# Mutating a nanobody against a Devosiaceae cupin

The target was a cupin from Devosiaceae.

Target sequence: MQVNVFISPPEHNGSPTQVLVLPAGPEASIPKHLQHIDWRYFATTVAGDSVIGADKGEVEVALASQGYLVT

Starting nanobody, numbered sequentially along the chain: QVQLVESGGGLVQAGDSLRLSCAASGRTISDYTMGWFRQALGKEREFVAVIFPGDDFTYYTDSVKGRFTISRDNAKNTVYLQMNSLKPEDTAVYYCARNRVPNSYGQADRDDGYYWGQGTQVTVSS

The two are predicted to dock like this:
Amino acid sequence: MQVNVFISPPEHNGSPTQVLVLPAGPEASIPKHLQHIDWRYFATTVAGDSVIGADKGEVEVALASQGYLVT
Amino acid sequence: QVQLVESGGGLVQAGDSLRLSCAASGRTISDYTMGWFRQALGKEREFVAVIFPGDDFTYYTDSVKGRFTISRDNAKNTVYLQMNSLKPEDTAVYYCARNRVPNSYGQADRDDGYYWGQGTQVTVSS
């Protein structure tokens, strides 16, 4: 399963970086409630890629159930 | 377009440090996301570190956090990977990469998204 991966810098010192995973494809878009975040495109890759920080099963379940994953 | 040449790899002992360099030619790197990836024998290539343009925000895979530091020198058109406290599991071919598009929202493509160098071997013996 191919995915688009985005990474955001922390909003302030001490807050964690966030990783956003979307299904690969032109119709997938960042959810409205997340559009205020400074998402930086990292790569199009596979759901099991170590950059994501969640395992393949977690990614696939989240994309199937809600269309995105934030870790 | 861009040519990336890695150097600085070699055979070292566990606990040693190495600094990898990646010289880019053909195109400047200042506006592009740059990264390091690695591929161990019999494994798929994996992400190691990335540095974003502008503010030089960095992100690392968990297994190297605190030990590896990515940096860039735009004047020299060069990216570095400082690797400290090396472990046998760090043994791999290390690839420098430039993202194919400027770091911009919504421009993701199905293709790998990176231009790759030739790789430099790092071997860490125990």
């Amino acid at each position: 399963m191919q995915v688009n991966v985005f990474i955001s810098p922390p909003e302030h010192n001490g807050s964690p970086t966030q990783v956003l995973v979307l299904p690969a494809g032109p119709e997938a878009s960042i959810p409205k409630h997340l559009q205020h975040i400074d998402w930086r495109y990292f790569a199009t890759t596979v759901a099991g890629d170590s950059v994501i920080g969640a395992d393949k099963g977690e990614v696939e379940v989240a994309l199937a159930s809600q269309g995105y994953l934030v870790t | 377009q861009v040519q990336l040449v890695e150097s600085g790899g070699g055979l070292v002992q566990a606990g040693d440090s190495l600094r990898l360099s990646c010289a880019a030619s053909g195109r400047t790197i200042s506006d592009y996301t740059m990264g390091w990836f690695r591929q161990a024998l019999g494994k798929e290539r994996e992400f190691v570190a990335v540095i974003f343009p502008g503010d030089d925000f960095t992100y690392y895979t968990d297994s190297v956090k605190g030990r590896f530091t990515i940096s860039r020198d735009n004047a020299k058109n060069t990216v570095y990977l400082q690797m400290n406290s090396l472990k046998p599991e760090d043994t791999a071919v290390y690839y420098c990469a430039r993202n194919r598009v400027p770091n911009s929202y919504g421009q993701a493509d199905r293709d790998d998204g990176y231009y790759w160098g030739q790789g430099t071997q790092v071997t860490v013996s125990s």

Nothing was tested at the bench; all structures and effects on binding came from computation.

## Round 1: D112H/Y114W

In the binder's CDR3, D112 grazed target T44, and Y114 hydrogen-bonded to the backbone of target F42. With D112H/Y114W, predicted affinity stayed about where it was, and the starting sequence remained the working design. H112 still only grazed T44, while W114 lay against F42. Aromatic packing may have compensated for the lost hydrogen bond.

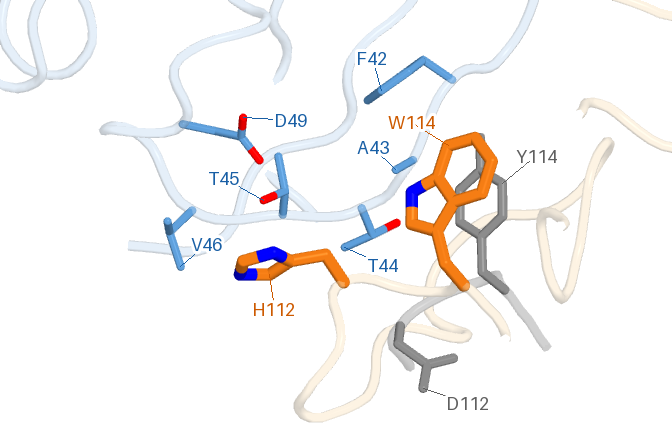
D112H/Y114W near target F42, A43 and T44, with old side chains gray, new ones orange and target residues blue. The close-ups each come from a single predicted structure, whose polar contacts are dashed; only those that persist from model to model count as bonds in the text.

## Round 2: Y105R/R110L

Also in CDR3, Y105 brushed target F6, I30 and W39, and R110 brushed T44. The Y105R/R110L mutant was predicted to bind more avidly and became the working design. R105 formed a salt bridge with target D38, despite the like charge of R40 nearby, and L110 settled against target Y41. Either the charge pair or the hydrophobic contact could explain the gain.

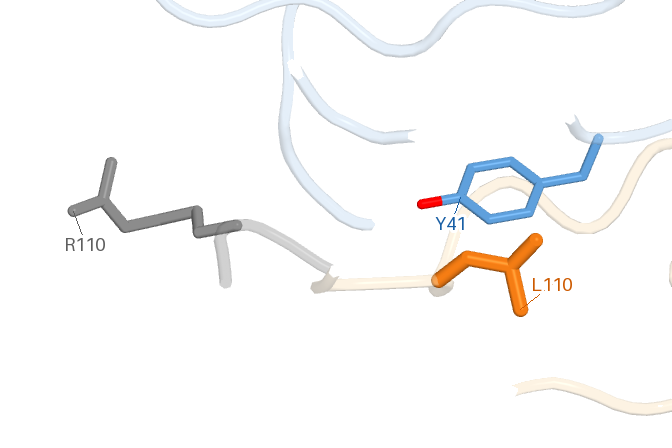
R110L beside target Y41, with the old binder laid onto the new pose.

## Round 3: R105L/Y114D

Binder R105 paired with target D38, while Y114 bonded to the F42 backbone and rested against F42 and A43. R105L/Y114D sent modelled binding sharply down and was dropped. Neither new residue kept a lasting contact, the binder moved, and its L110 left target Y41. Leucine cannot form a salt bridge, and aspartate was probably a poor substitute for a ring on this nonpolar patch.

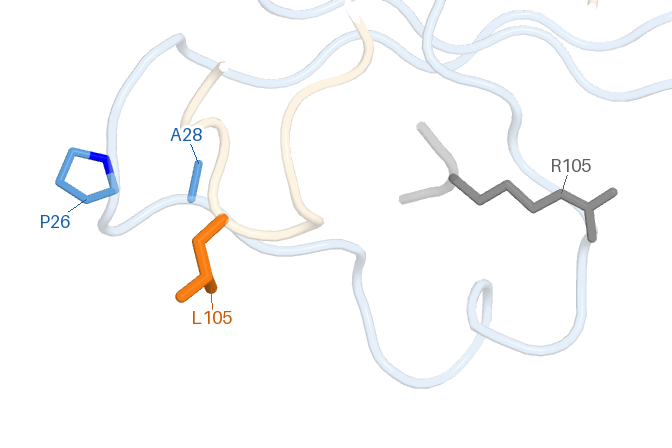
R105L with target P26 and A28, the old binder laid onto the new pose.

## Round 4: F52G/F57Y

In CDR2, F52 lay against target I7 and R40, and F57 covered I7, S8 and P9. With F52G/F57Y, predicted affinity fell steeply, and the pair was rejected. The mutant could not be placed reliably on the target. Glycine removed an entire ring and tyrosine added a hydroxyl near nonpolar residues, so either could have disturbed the fit.

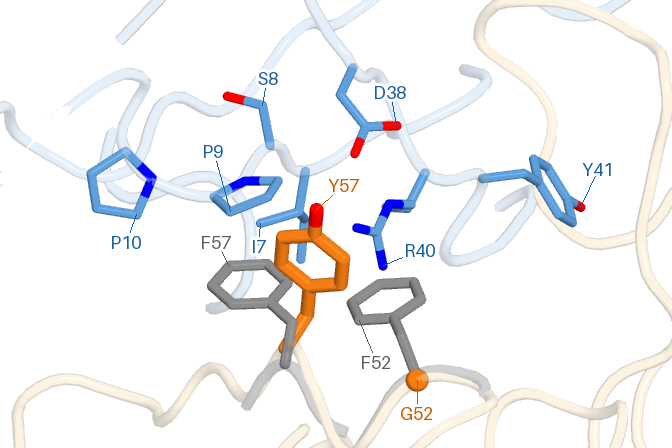
F52G/F57Y near target I7, S8, P9 and R40, with the variant laid onto the earlier pose.

## Round 5: R105T/Y114I

Binder R105 held its salt bridge to target D38, and Y114 sat on target F42 and A43. The R105T/Y114I mutant was expected to bind far less avidly and was set aside. Both replacements lost steady contact, the binder was repositioned, and its L110 came off target Y41. Isoleucine's failure to stay in contact suggested that position 114 needed more than hydrophobicity, though the lost salt bridge may also have mattered.

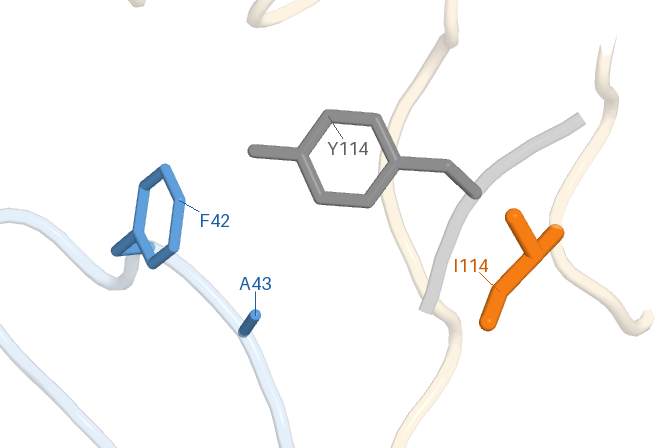
Y114I beside target F42 and A43.

## Round 6: R105Y/G106R

Next to R105 and its bridge to target D38, binder G106 lightly touched target W39. R105Y/G106R brought computed binding down and was not kept. The restored Y105 only skimmed target F6 and Y41, and R106 found no stable partner. Moving the charge along the loop did not preserve the bridge, and losing glycine's flexibility may have added to the cost.

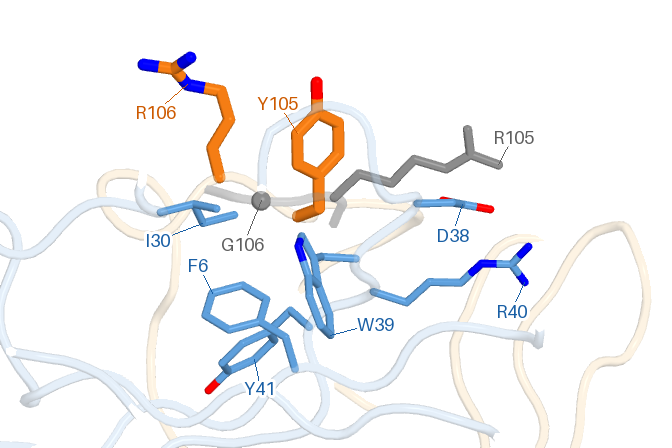
R105Y/G106R near target F6, D38, W39, R40 and Y41.

## Round 7: Y59P/Y114T

Y59 in CDR2 nestled against target I7, T17, V19 and V51, while Y114 in CDR3 engaged target F42 and A43. With Y59P/Y114T, predicted affinity dropped heavily, and the working design stood. No dependable binding arrangement emerged. Both loops had lost an aromatic contact, and proline may also have distorted the backbone.

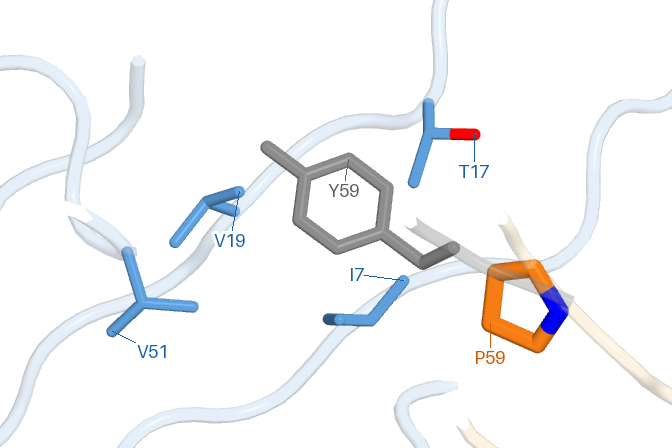
Y59P near target I7, T17, V19 and V51.

## Round 8: D55N/L110Y

D55 in CDR2 formed a salt bridge with target R40, and binder L110 leaned on target Y41. The D55N/L110Y mutant was predicted to bind about as well as the working design and was not adopted. N55 only grazed R40. In an altered pose, Y110 lay across target F42, A43, T45 and D49 and hydrogen-bonded to D49, while binder N99 lost its bond to the F42 backbone. Gains and losses apparently balanced.

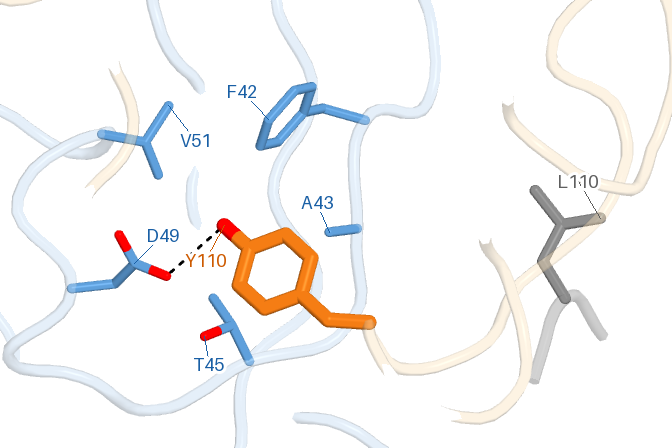
L110Y near target F42, A43, T45 and D49, with the old binder laid onto the new pose.

## Round 9: D55R/F57M

Binder D55 paired with target R40, and F57 rested along target I7 to P9. D55R/F57M cut modelled binding severely and was discarded. The mutant's position on the target was uncertain. Arginine probably repelled R40, and flexible methionine may have covered the surface less well than a flat ring.

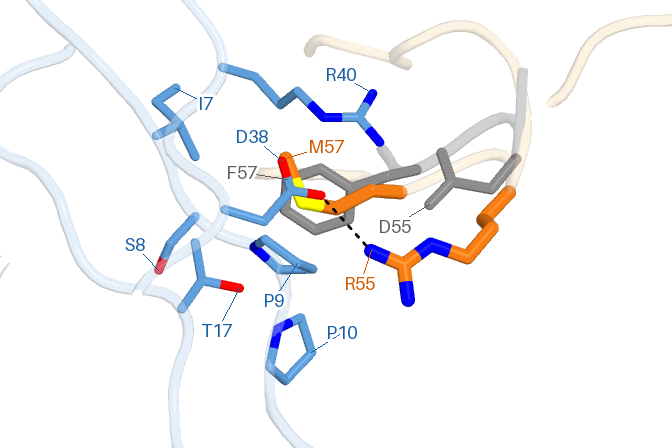
D55R/F57M near target I7, S8, P9 and R40.

## Round 10: D109N/G113S

Neither D109 nor G113 in CDR3 had a persistent contact with the target. With D109N/G113S, predicted affinity rose, and both mutations entered the working design. S113 sat against target A43 and hydrogen-bonded to the T44 backbone, while N109 brushed target Q2 and T44.

The binder also resettled. Its L110 exchanged packing against target Y41 for a backbone-to-backbone bond with T44, its S104 gained a backbone hydrogen bond to Y41, and its R105 reached F6. Binder N99 lost its bond to target F42. The new bonds along this target strand probably outweighed the losses, though the two mutations were not separated.

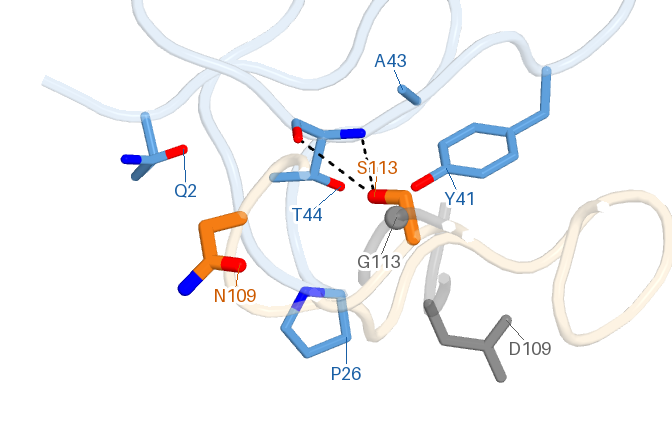
D109N/G113S near target Q2, Y41, A43 and T44.

## Round 11: F57I/Y59D

Binder F57 spanned target I7 to P10, and Y59 contacted I7, T17 and V51. The F57I/Y59D mutant was expected to bind much less avidly and was rejected. It had no trustworthy placement on the target. Removing both rings and putting a charge beside I7 and V51 likely undermined CDR2's hydrophobic contact.

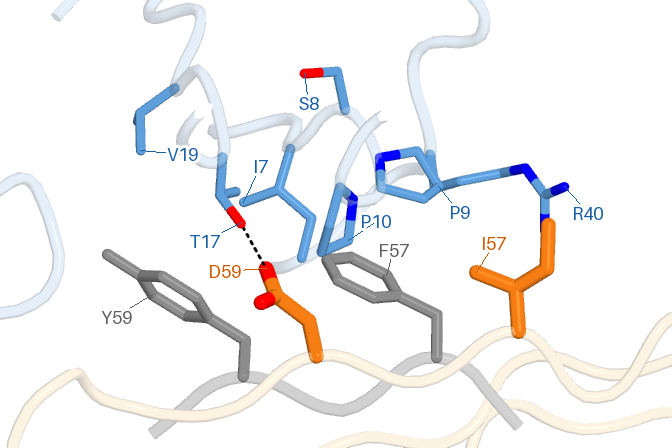
F57I/Y59D near target I7, P9, P10 and T17.

## Round 12: A108G/L110R

Binder A108 skimmed target Q2 and T44, and L110 bonded to T44 backbone to backbone. A108G/L110R left computed binding essentially flat and was not carried forward. G108 grazed only Q2, while R110 kept the backbone bond and added a salt bridge to target D49. Binder N99 regained target Y41 and F42, but S104 lost its bond to Y41 and R105 left F6. These changes may have cancelled out.

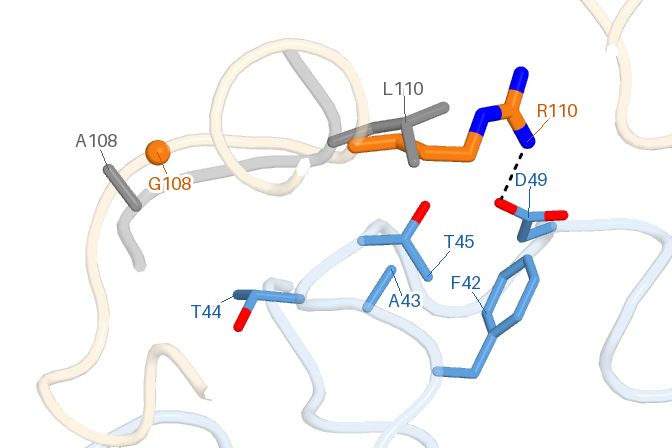
A108G/L110R near target A43, T44, T45 and D49.

## Round 13: Y59M/S113R

Binder Y59 lay against target I7, T17 and V51, and S113 touched A43 while bonding to the T44 backbone. With Y59M/S113R, predicted affinity fell a long way, and the pair was dropped. The complex could not be modelled with confidence. Methionine lacked tyrosine's broad face, and arginine may have been too large for serine's place.

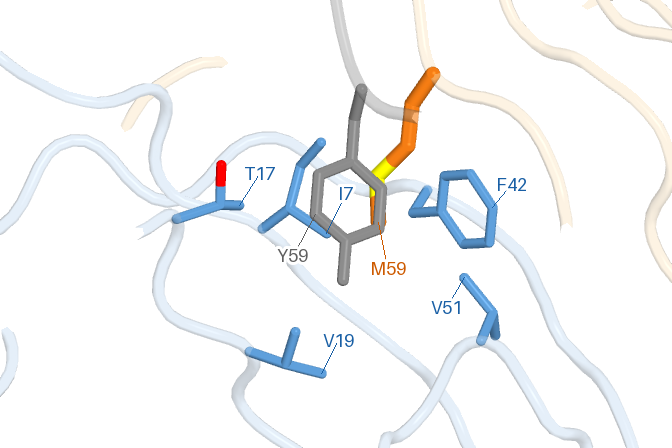
Y59M near target I7, T17, V19 and V51.

## Round 14: F57L/S113I

Binder F57 covered target I7 to P10, and S113 fitted against target A43 and T44. The F57L/S113I mutant was predicted to bind far less avidly, leaving the working design unchanged. No convincing bound pose was found. Leucine kept hydrophobicity without the ring, and isoleucine replaced a hydroxyl with bulk; either could have been responsible.

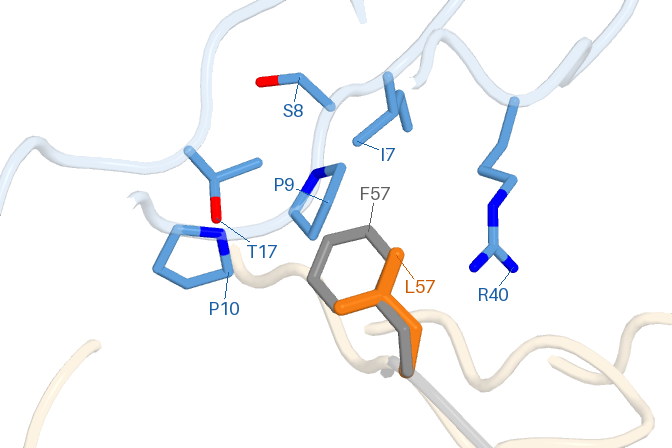
F57L near target I7, S8, P9 and P10.

## Round 15: N99Q/R105N

By now N99 in CDR3 had no regular contact, while R105 lay on target F6 and hydrogen-bonded to the A28 backbone. N99Q/R105N moved modelled binding up, and this mutant became the working design. Q99 bonded to the backbones of target Y41 and F42 and rested against Y41. N105 made no lasting contact, and binder S104 traded its hydrogen bond to Y41 for packing. Glutamine's extra methylene plausibly brought its amide within reach of the strand. Arginine at 105, no longer paired with target D38, appeared dispensable in this pose.

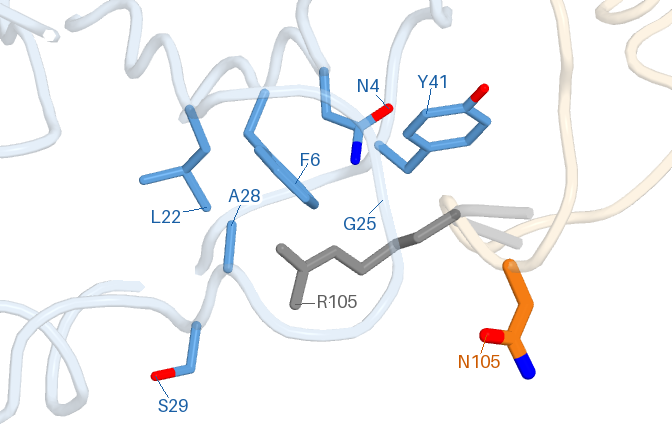
R105N with target N4, F6, A28 and Y41.

## Round 16: F52Y/F57Y

Binder F52 contacted target I7 and R40, and F57 lay along I7 to P10. With F52Y/F57Y, predicted affinity fell sharply, and neither mutation was kept. Y52 stayed on target R40 and bonded to the Y41 backbone, while Y57 stayed on P9 and P10 and bonded to T17. Both rings left I7, however, and binder V50 lost target F42, while S104 and Q107 lost Y41. The hydroxyls may have gained their bonds at the expense of more valuable packing.

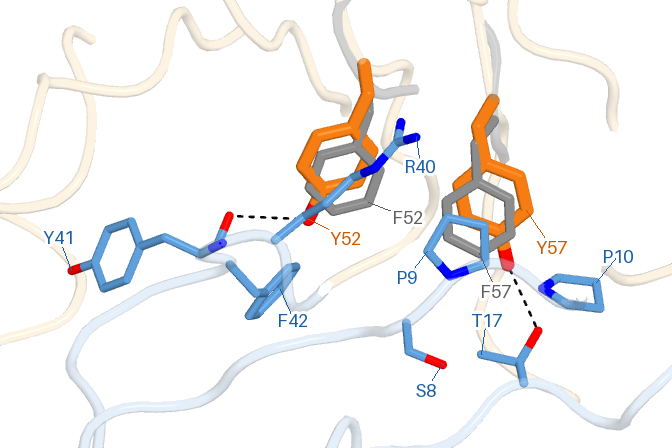
F52Y/F57Y near target P9, P10, T17, R40 and Y41.

## Round 17: A108T/L110F

Binder A108 lightly touched target Q2 and T44, and L110 shared a backbone bond with T44. The A108T/L110F mutant was expected to bind much less avidly and was set aside. T108 made the same faint contacts, and F110 kept the bond while adding packing against target A43 and T45. Binder S104 lost target Y41, but the contacts did not explain so large a drop.

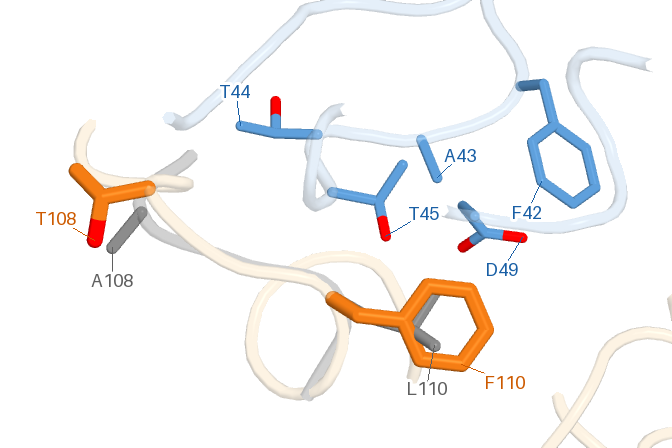
A108T/L110F near target A43, T44 and T45.

## Round 18: F52R/L110A

Binder F52 rested on target I7 and R40, and L110 held the T44 backbone. F52R/L110A took computed binding far down and was rejected. The mutant could not be positioned with any certainty. A positive charge between nonpolar I7 and positive R40 was the likelier cause, since alanine could in principle keep the backbone bond, but its contribution was not isolated.

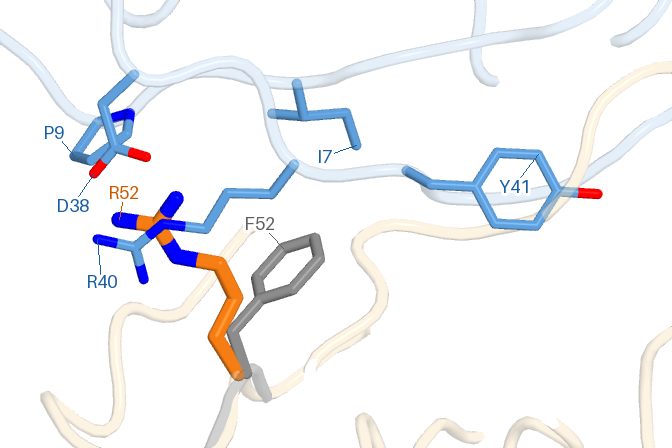
F52R near target I7, P9 and R40, with the variant laid onto the earlier pose.

## The final design

The best design came from round 15 and differed from the start by N99Q/Y105N/D109N/R110L/G113S, all in CDR3. It was predicted to bind far better than the starting nanobody, with a confidently modelled interface.

Final sequence: QVQLVESGGGLVQAGDSLRLSCAASGRTISDYTMGWFRQALGKEREFVAVIFPGDDFTYYTDSVKGRFTISRDNAKNTVYLQMNSLKPEDTAVYYCARQRVPNSNGQANLDDSYYWGQGTQVTVSS

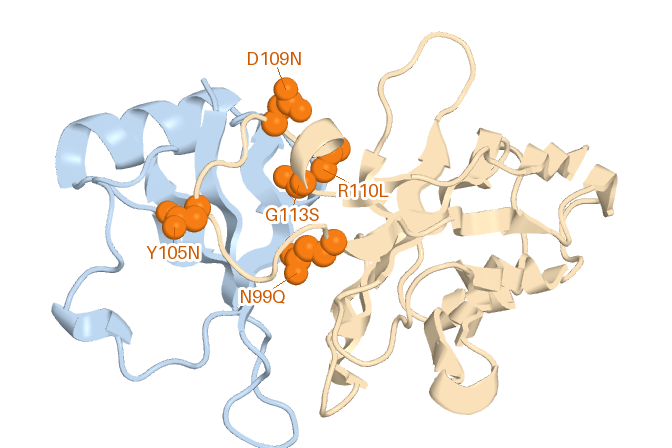
The final complex, with the target pale blue, the binder pale orange and side chains that differ from the start as orange spheres.

## What the predictions favored

The target favored aromatic cover around I7, supplied by binder F52, F57 and Y59. Every pair of mutations that altered one of these greatly reduced predicted binding, even the change from phenylalanine to tyrosine. Binder F37, F47 and V50, never mutated, provided hydrophobic contact with target F42. Opposite target R40, the predictions suited aspartate at binder position 55 and tolerated asparagine alongside L110Y.

Along target Y41 to T44, they favored hydrogen bonds to the backbone, made by glutamine at 99, a small hydroxyl-bearing serine at 113, tyrosine at 114 and the main chain at 110. Binder S104 and Q107 added packing against target Y41. Tryptophan was tolerated at 114, and leucine or arginine could serve at 110, while the value of arginine at 105 seemed to depend on the pose.

Because mutations came in pairs, individual effects remained inferences. With that limit, the predictions argued against replacing the CDR2 rings, placing arginine at 52 or 55 near target R40, putting bulky residues at 113 or nonaromatic ones at 114, and combining A108T with L110F.